The surface this nanobody covers is built mostly from helices, with a tryptophan-bearing loop along one side. It is rich in acidic side chains, with nonpolar ones lying between them. It belongs to a DUF1311 domain-containing protein from Paracoccaceae.

Target sequence: MPSSAGAWDWTKHDWGEVDRAMVEACLSQMPVGVAHPPCVGRAAEVCETTPPRHQTTLDIVDCRMTEAVVRDEIVEAGYDEQHSLLVTAGRNVAGNGRLSEAEALNAAHEAWKIYREAQCDLVYALNQGGSIKNVRAPICNLNMTADRAIQMRDLFWPPQ

Starting nanobody: DVQLQASGGGSVQAGGSLRLSCVASQNVFSKGLSGWYRQVPGSQRERVALIYRPVIAYAGSVEGRFTISRDNAKNSIYLQMNNLKPEDSAVYYCRALDRRNYWGQGTQVTVSS

Modelled complex:
Amino acid sequence: MPSSAGAWDWTKHDWGEVDRAMVEACLSQMPVGVAHPPCVGRAAEVCETTPPRHQTTLDIVDCRMTEAVVRDEIVEAGYDEQHSLLVTAGRNVAGNGRLSEAEALNAAHEAWKIYREAQCDLVYALNQGGSIKNVRAPICNLNMTADRAIQMRDLFWPPQ
Amino acid sequence: DVQLQASGGGSVQAGGSLRLSCVASQNVFSKGLSGWYRQVPGSQRERVALIYRPVIAYAGSVEGRFTISRDNAKNSIYLQMNNLKPEDSAVYYCRALDRRNYWGQGTQVTVSS
Repeated sequence: MPSSAGAWDWTKHDWGEVDRAMVEACLSQMPVGVAHPPCVGRAAEVCETTPPRHQTTLDIVDCRMTEAVVRDEIVEAGYDEQHSLLVTAGRNVAGNGRLSEAEALNAAHEAWKIYREAQCDLVYALNQGGSIKNVRAPICNLNMTADRAIQMRDLFWPPQ
Repeated sequence: DVQLQASGGGSVQAGGSLRLSCVASQNVFSKGLSGWYRQVPGSQRERVALIYRPVIAYAGSVEGRFTISRDNAKNSIYLQMNNLKPEDSAVYYCRALDRRNYWGQGTQVTVSS
């Protein structure tokens, strides 16, 4: 059954209720070497209160994970770009038991994704005694992903 | 290019049950946020049930009556809805948030008193 006149077009909200521009501004405004910008989670906070604003567990899970996914896309895009540049420049040559630059970047990227999952599973497991686990696990994911986006940007600074 | 197809809606009497299904054309439920939302015409969308490994969370109004589940082998999520009430009548939408935000087209649930 179609919704009433003036219906919300859900397909036009790329990031749900999280403002991607706020996330990008958070990253671009931080100097090289700042490990965890204080603006991490700001877009999620707006999402949690827009509308209606209640910060229920469900709101927090949705909004924090949505910001984390936006940041994960930024991490993945940065990885894809840098890996492609390393491969194209011919700097992917392995030899003598050492990883090439491209192989090392790939190994670090894959290991970090596995570690993030395991770490946030640990946070969840350590908080089994109540609903706080449902809040702390998304926050863990958001914080680790935000930190990684900065690490990736800084690792390749300045651009060659 | 990822498509989500929601199904399983229908009309039931209060106290009845329905099982909603959402099938994705690609593996988008396994790692990201997924869930069910609902909307009554003229009202804002509300969150019903969310799953983000290992977290499962429900709206207070449905907790104890609804169960979200996931089958990664079938690229599907489900919503088992028991003890349905007239206030549960809405269009139900599934969502997958895996690098991008994907929505199903909705399936109507109508609960008569």

All structures and binding outcomes here are computational estimates, and none has been measured. Residues are numbered sequentially along each chain, without an antibody numbering scheme. Every change is made in the binder, whose variable loops are called CDR1, CDR2 and CDR3, and each mutant is built on and compared with the best design so far.

When Leu33→Lys is modeled, the complex with the target is stabilized. In CDR1, leucine rests against target Asp62 and Met65. Lysine keeps the Met65 contact, forms salt bridges with target Glu17 and Asp62, and hydrogen bonds to Thr66. A hydrocarbon stem with a positive tip probably suits this border between nonpolar and acidic surface. The binder also shifts, bringing its Tyr52 onto target Ala68 and Val69 while its Tyr37 loses a hydrogen bond to Asp62. Lys33 is carried forward.

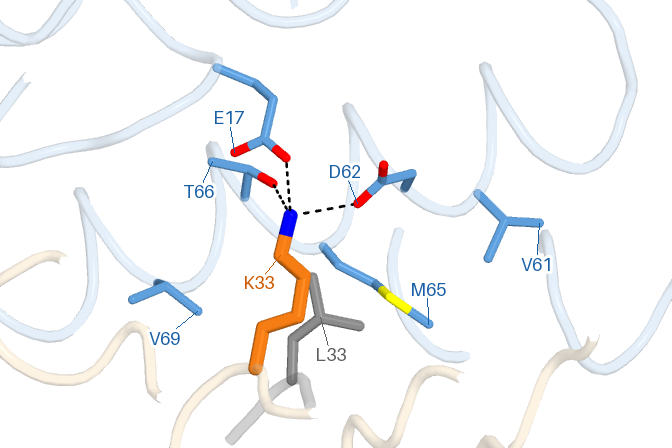
Leu33→Lys near target Glu17, Asp62, Met65 and Thr66, with the old side chain gray, the new one orange and target residues blue. The close-ups each come from a single predicted structure, whose polar contacts are dashed; some don't hold up in repeat predictions, and the text doesn't count them.

As a result of Tyr52→Val, Arg95→Ile and Arg100→Tyr, predicted affinity decreases sharply. Tyr52 spans target Met65, Ala68, Val69, Pro138 and Asn141, whereas valine reaches only Met65. Ile95 gives up the arginine's salt bridge to target Glu17 and its contact with Trp10, and position 100 contributes little before or after. Lost packing and lost charge pairing may both matter, and the binder moves as well. The mutant is dropped.

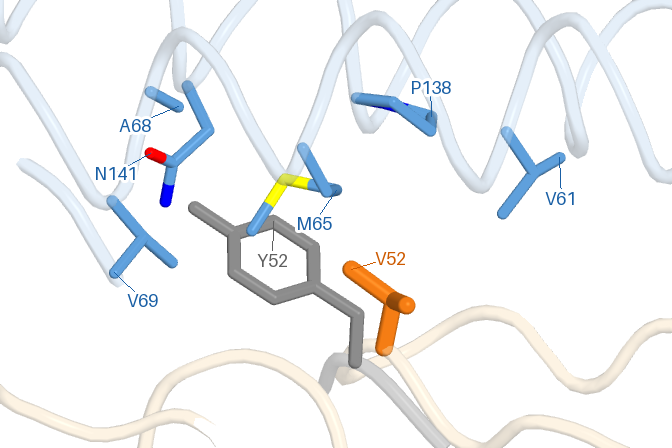
Tyr52→Val beside target Met65, Ala68, Val69, Pro138 and Asn141.

Note that Arg95→Thr, Leu97→Ser and Arg100→His are together expected to weaken the complex greatly. Thr95 touches target Trp15 but cannot replace the salt bridge to Glu17. Leu97 lies against target Trp15 and Val69, while the small, polar serine only grazes Val69, and His100 finds no lasting partner. In the shifted complex, binder Lys33 also parts from Glu17. The blame cannot be divided among these CDR3 changes, and none is kept.

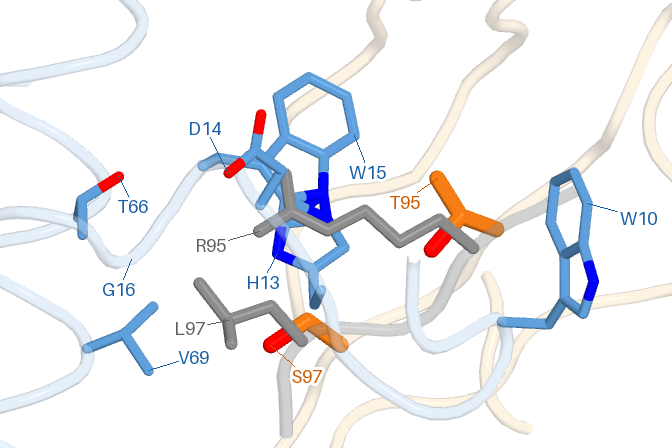
Leu97→Ser and Arg95→Thr near target Trp10, Trp15 and Val69.

Under Arg53→Gln, Pro54→Ser and Asp98→Leu, the interface is predicted to become stronger. Position 53 trades salt bridges with target Glu117 and Asp121 for hydrogen bonds to Arg116 and Asn141. Ser54 leaves the proline's partners, target Tyr124 and Ala137, to touch Glu117 and hydrogen bond to Asp121. Leu98 settles against target Glu73, where aspartate had no steady contact. Removing a negative charge near an acidic surface may help, although the binder repositions and no change is tested alone. All three are carried forward.

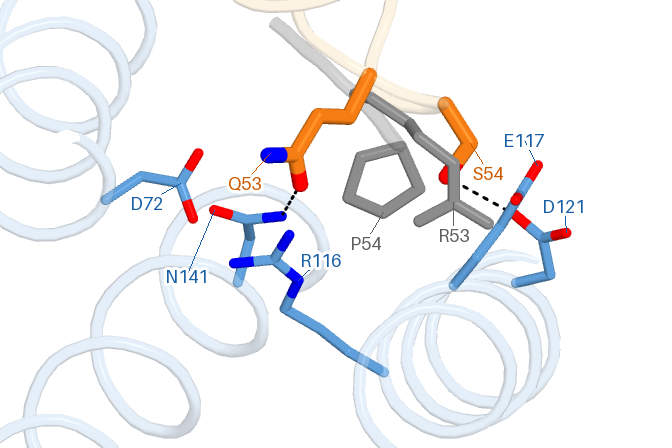
Arg53→Gln and Pro54→Ser near target Arg116, Glu117, Asp121 and Asn141, with the old binder laid onto the new pose.

When Val55→Tyr and Ile56→Thr are modeled, the complex is stabilized. Valine touches target Met65 and Pro138, while the larger tyrosine lies across Cys120, Ala137, Pro138 and Asn141. Position 56 only brushes Met65 either way, so the ring's broader packing is the likelier cause. Some contacts disappear, including the hydrogen bond from binder Gln53 to target Arg116. This mutant becomes the best design so far.

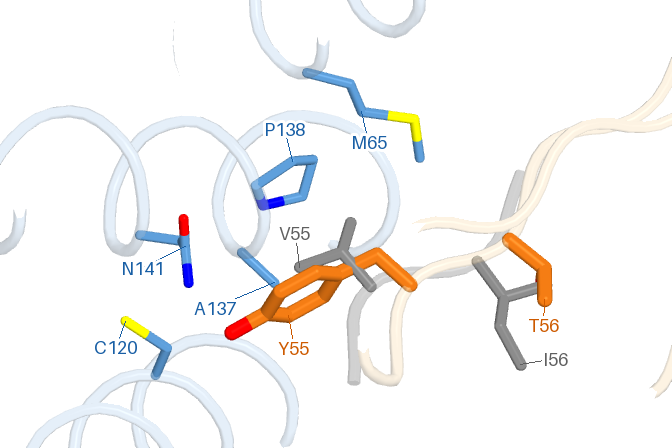
Val55→Tyr and Ile56→Thr with target Met65, Cys120, Ala137, Pro138 and Asn141.

With Ser54→Thr, predicted affinity holds. Serine by now only skims target Asp121, and threonine, with its extra methyl group, leans on Glu117. That modest contact appears to add little, and Ser54 stays.

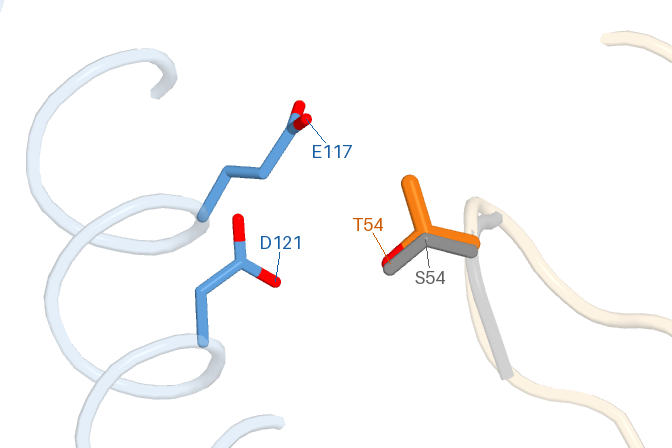
Ser54→Thr beside target Glu117 and Asp121.

Lys33→Arg, Thr56→Asp and Tyr58→Ser are expected to weaken the complex severely. The contacts do not explain this. Arginine keeps the lysine's interactions with target Asp62, Met65 and Thr66, and binder positions 56 and 58 hardly reach the target before or after. An added negative charge, or an effect on the shape of CDR2, is only a possibility. The changes are discarded.

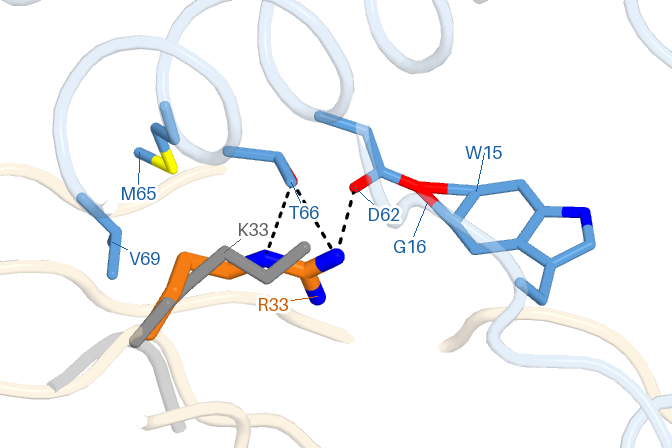
Lys33→Arg among target Asp62, Met65 and Thr66.

Under Gly32→Tyr, Tyr55→Trp and Arg95→Trp, the modeled interface becomes weaker. Tyr32 gains packing against target Val69 and Glu73, and Trp55 covers much of the tyrosine's patch along with Asp121 and Tyr124. Trp95, however, loses the arginine's salt bridge to target Glu17 and its hydrogen bond to the Trp15 backbone. Binder Leu98 and Arg99 also let go of Glu73. The added aromatic surface seems not to repay these CDR3 losses, and the mutant is set aside.

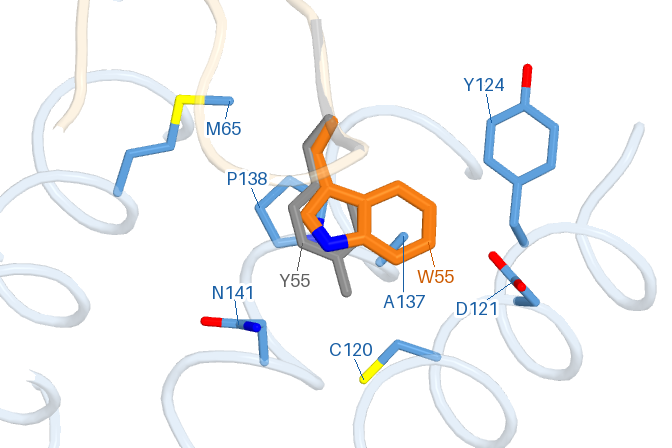
Tyr55→Trp near target Cys120, Asp121, Tyr124, Ala137 and Pro138.

When Lys33→Leu and Gln53→Lys are modeled, the complex is destabilized. Leucine still touches target Met65 and Thr66 but forms neither the salt bridge to Asp62 nor the hydrogen bond to Thr66, undoing a change that helped on its own. Lys53 exchanges the hydrogen bond to target Asn141 for a salt bridge to Asp72, which puts its charge close to the positive Arg116. Both changes may carry a cost, and neither is kept.

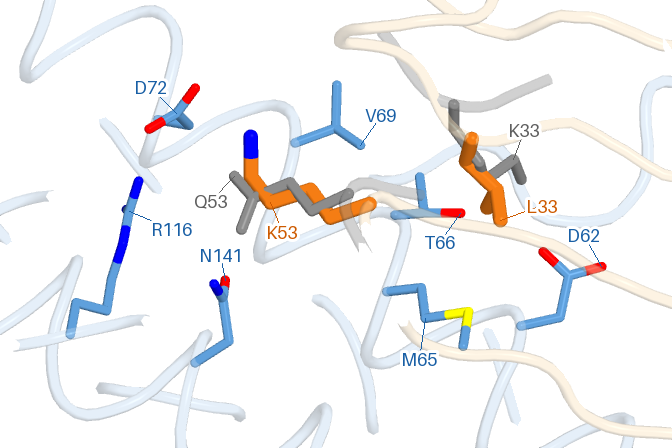
Lys33→Leu and Gln53→Lys with target Asp62, Thr66, Asp72, Arg116 and Asn141.

As a result of Gln53→Arg and Tyr55→Val, computed affinity decreases. Both restore starting residues. Like lysine, Arg53 pairs with target Asp72 at the price of approaching Arg116 and leaving Asn141. Val55 retains target Ala137 and Pro138 but swaps Cys120 and Asn141 for Met65 and Asn134. Charge repulsion and the missing ring are both plausible causes. Gln53 and Tyr55 remain.

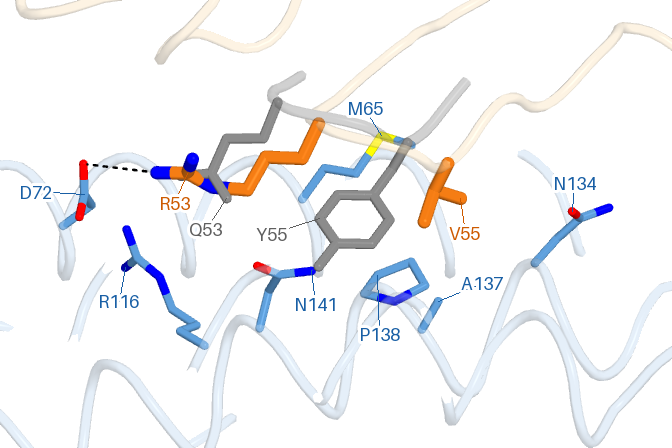
Tyr55→Val and Gln53→Arg near target Asp72, Arg116, Ala137, Pro138 and Asn141.

Note that Leu50→Ser is expected to weaken the complex. Leucine packs against target Asp62, and serine hydrogen bonds to it instead. A new hydrogen bond need not be a gain, because both partners must first give up bonds to water. Here it probably fails to make up for the space that leucine fills, so Leu50 stays.

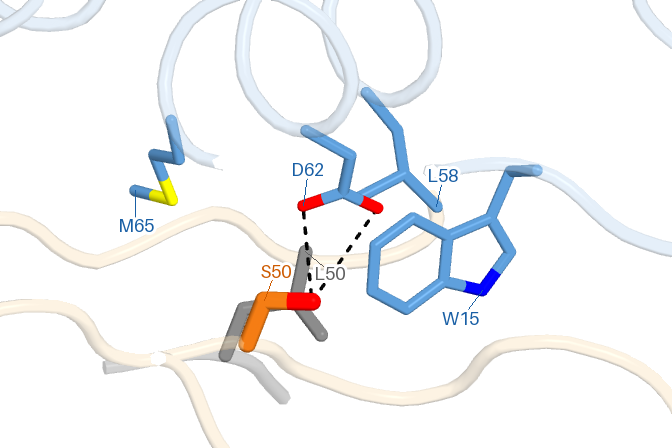
Leu50→Ser beside target Leu58, Asp62 and Met65.

Under Asn101→Ala, the interface is predicted to become neither stronger nor weaker. The asparagine's hydrogen bond to target Glu17 disappears, and alanine merely grazes Asp14. That bond seems dispensable, perhaps because binder Arg95 already engages Glu17. The best design so far keeps Asn101.

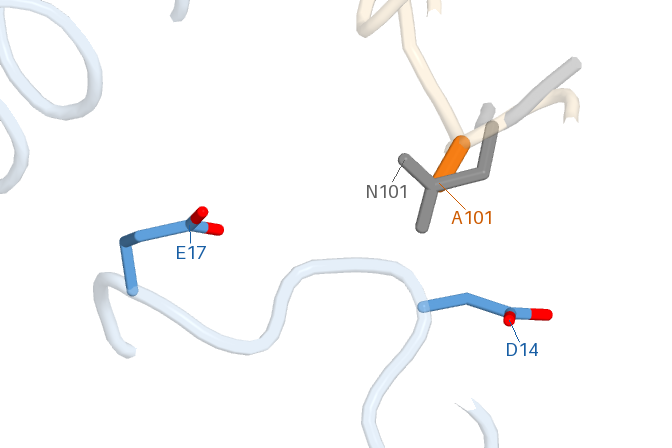
Asn101→Ala near target Asp14 and Glu17.

When Tyr52→Ile is modeled, the complex is strongly destabilized. Tyrosine covers Met65, Ala68 and Val69 on a target helix, while isoleucine reaches only Met65. Neighbors are disturbed too: binder Lys33 loses target Met65, and binder Tyr55 loses Cys120. This single change suggests that being nonpolar is insufficient here without the reach of the ring, and that valine at this position contributed to the earlier large loss. Tyr52 is retained.

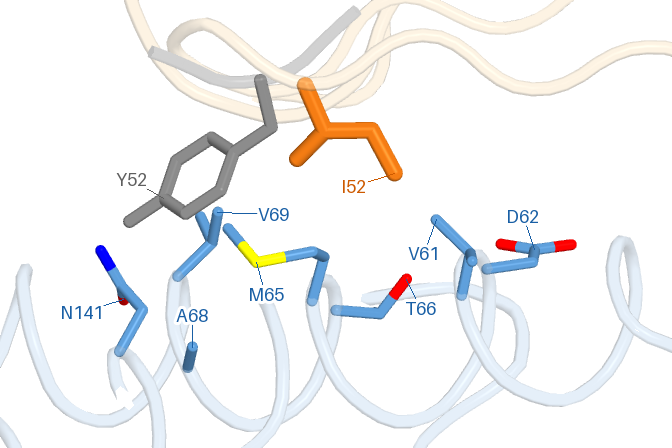
Tyr52→Ile against target Met65, Ala68 and Val69.

After Ser54→Lys, predicted affinity holds. Where serine scarcely meets target Asp121, lysine forms salt bridges with both Glu117 and Asp121. The cost of stripping water from the charges and restraining a flexible side chain may cancel the attraction. Lysine is not adopted.

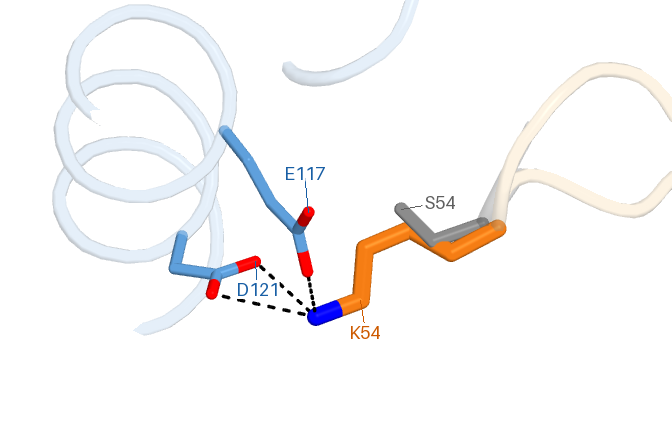
Ser54→Lys beside target Glu117 and Asp121.

Arg95→Tyr and Asn101→Arg are expected to weaken the complex. Tyr95 only brushes target Asp62, forfeiting the bonds to Glu17 and the Trp15 backbone. Arg101 makes glancing contact with target Trp10 and Glu17 in place of a hydrogen bond. Since alanine is tolerated at 101, the loss of Arg95 is the likelier cause, and an arginine elsewhere in the loop apparently cannot stand in for it. Both changes are dropped.

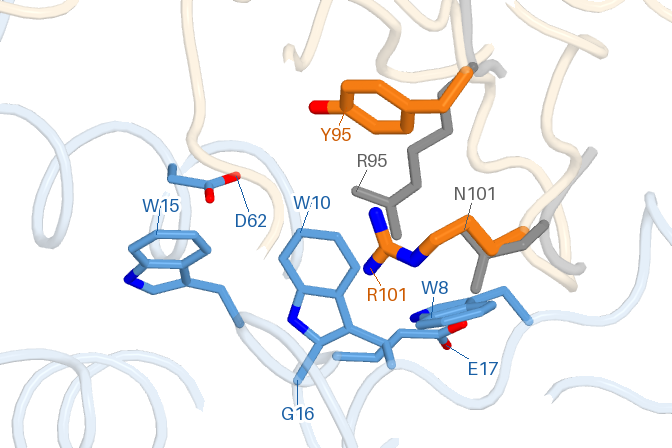
Asn101→Arg and Arg95→Tyr near target Trp10, Trp15, Glu17 and Asp62.

Under Leu50→Tyr, Tyr55→His and Tyr58→Lys, the computed interface becomes weaker. Tyr50 keeps target Asp62 and adds Met65, while His55 holds most of the tyrosine's patch but loses Cys120. Binder position 58 stays at the fringe, near target Leu58. The smaller ring at 55 or the extra bulk at 50 could be responsible, but the contacts do not settle it. The mutant is not kept.

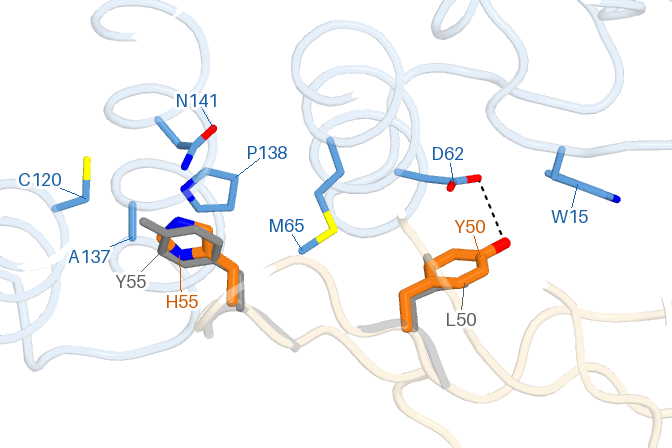
Tyr55→His and Leu50→Tyr with target Asp62, Met65, Cys120 and Pro138.

With Tyr58→Trp, Leu97→Phe and Asn101→Tyr modeled, the stability of the complex is essentially unaffected. Phe97 rests on target Thr66, Val69 and Val70, where leucine makes only light contact. Tyr101 replaces a hydrogen bond with packing against target Asp14 and Glu17, and Trp58 remains peripheral. The extra contact brings no clear predicted benefit, so the best design so far stands.

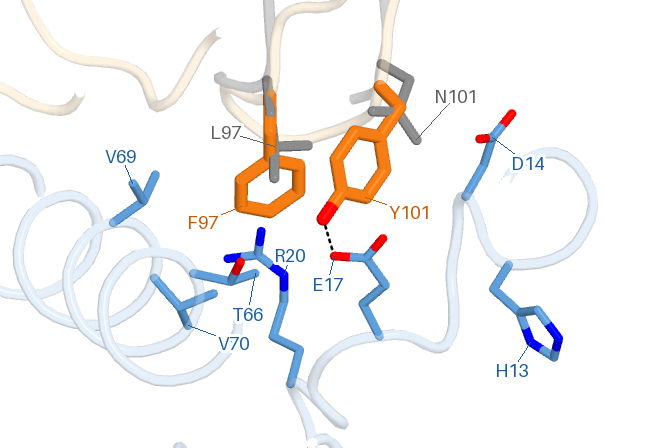
Asn101→Tyr and Leu97→Phe near target Asp14, Glu17, Thr66, Val69 and Val70.

As a result of Tyr52→Glu and Arg99→Ala, predicted affinity decreases. Ala99 preserves the hydrogen bond to target Glu73, which comes from the binder's backbone. Glu52 keeps target Met65 but leaves Ala68 and Val69, and it hydrogen bonds to Asn141 as binder Gln53 loses that partner. Binder Leu98 also slips off Glu73. The missing ring is the more likely cause, in line with the other substitutions at 52, and neither change is kept.

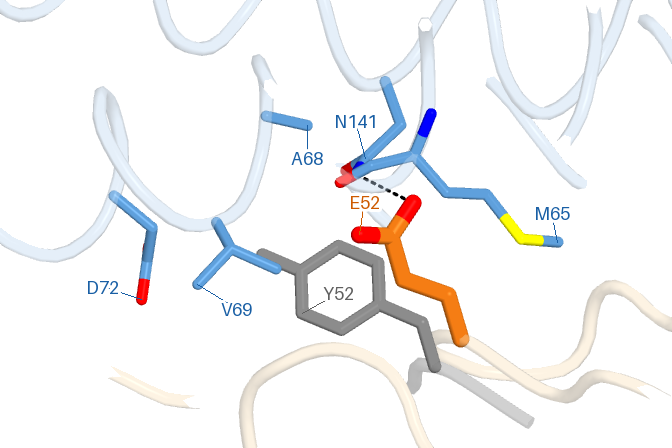
Tyr52→Glu among target Met65, Ala68, Val69 and Asn141.

The best design overall combines Leu33→Lys, Arg53→Gln, Pro54→Ser, Val55→Tyr, Ile56→Thr and Asp98→Leu. It is predicted to bind far better than the starting nanobody, and its interface is modeled with confidence.

Final sequence: DVQLQASGGGSVQAGGSLRLSCVASQNVFSKGKSGWYRQVPGSQRERVALIYQSYTAYAGSVEGRFTISRDNAKNSIYLQMNNLKPEDSAVYYCRALLRRNYWGQGTQVTVSS

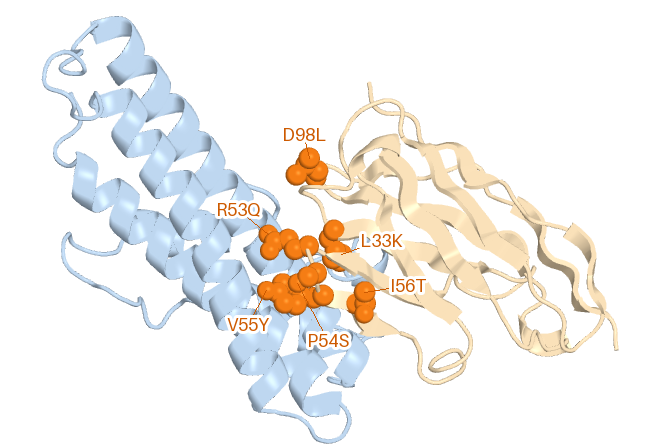
The whole final complex, with the target pale blue, the binder pale orange and side chains that differ from the start shown as orange spheres.

Against this target, the predictions favor well-placed positive charges alongside aromatic packing. Binder Lys33 pairs with target Asp62 and reaches Thr66, while binder Arg95 engages target Glu17 and the Trp15 backbone. Every mutant lacking Arg95 fares worse, although each carries other changes too. Tyrosine is favored at 52, over target Met65, Ala68 and Val69, and probably at 55, over Cys120, Ala137 and Pro138. Leucine suits position 50, and neutral glutamine appears to suit 53, near target Arg116 and Asn141. The framework adds contacts that no change tests directly: binder Arg47 pairs with target Asp59 and Asp62, and binder Tyr37, Arg45 and Trp103 gather around target Trp15.

The predictions argue against losing the ring at 52 or shrinking 50 to serine and, less directly, against removing the charge at 33 or 95 or placing a positive one at 53. Positions 54 and 101 tolerate varied side chains, but even new salt bridges at 54 bring no predicted gain. What the models favor is a binder that keeps the target's nonpolar helical patches covered while holding positive side chains against Asp62 and Glu17.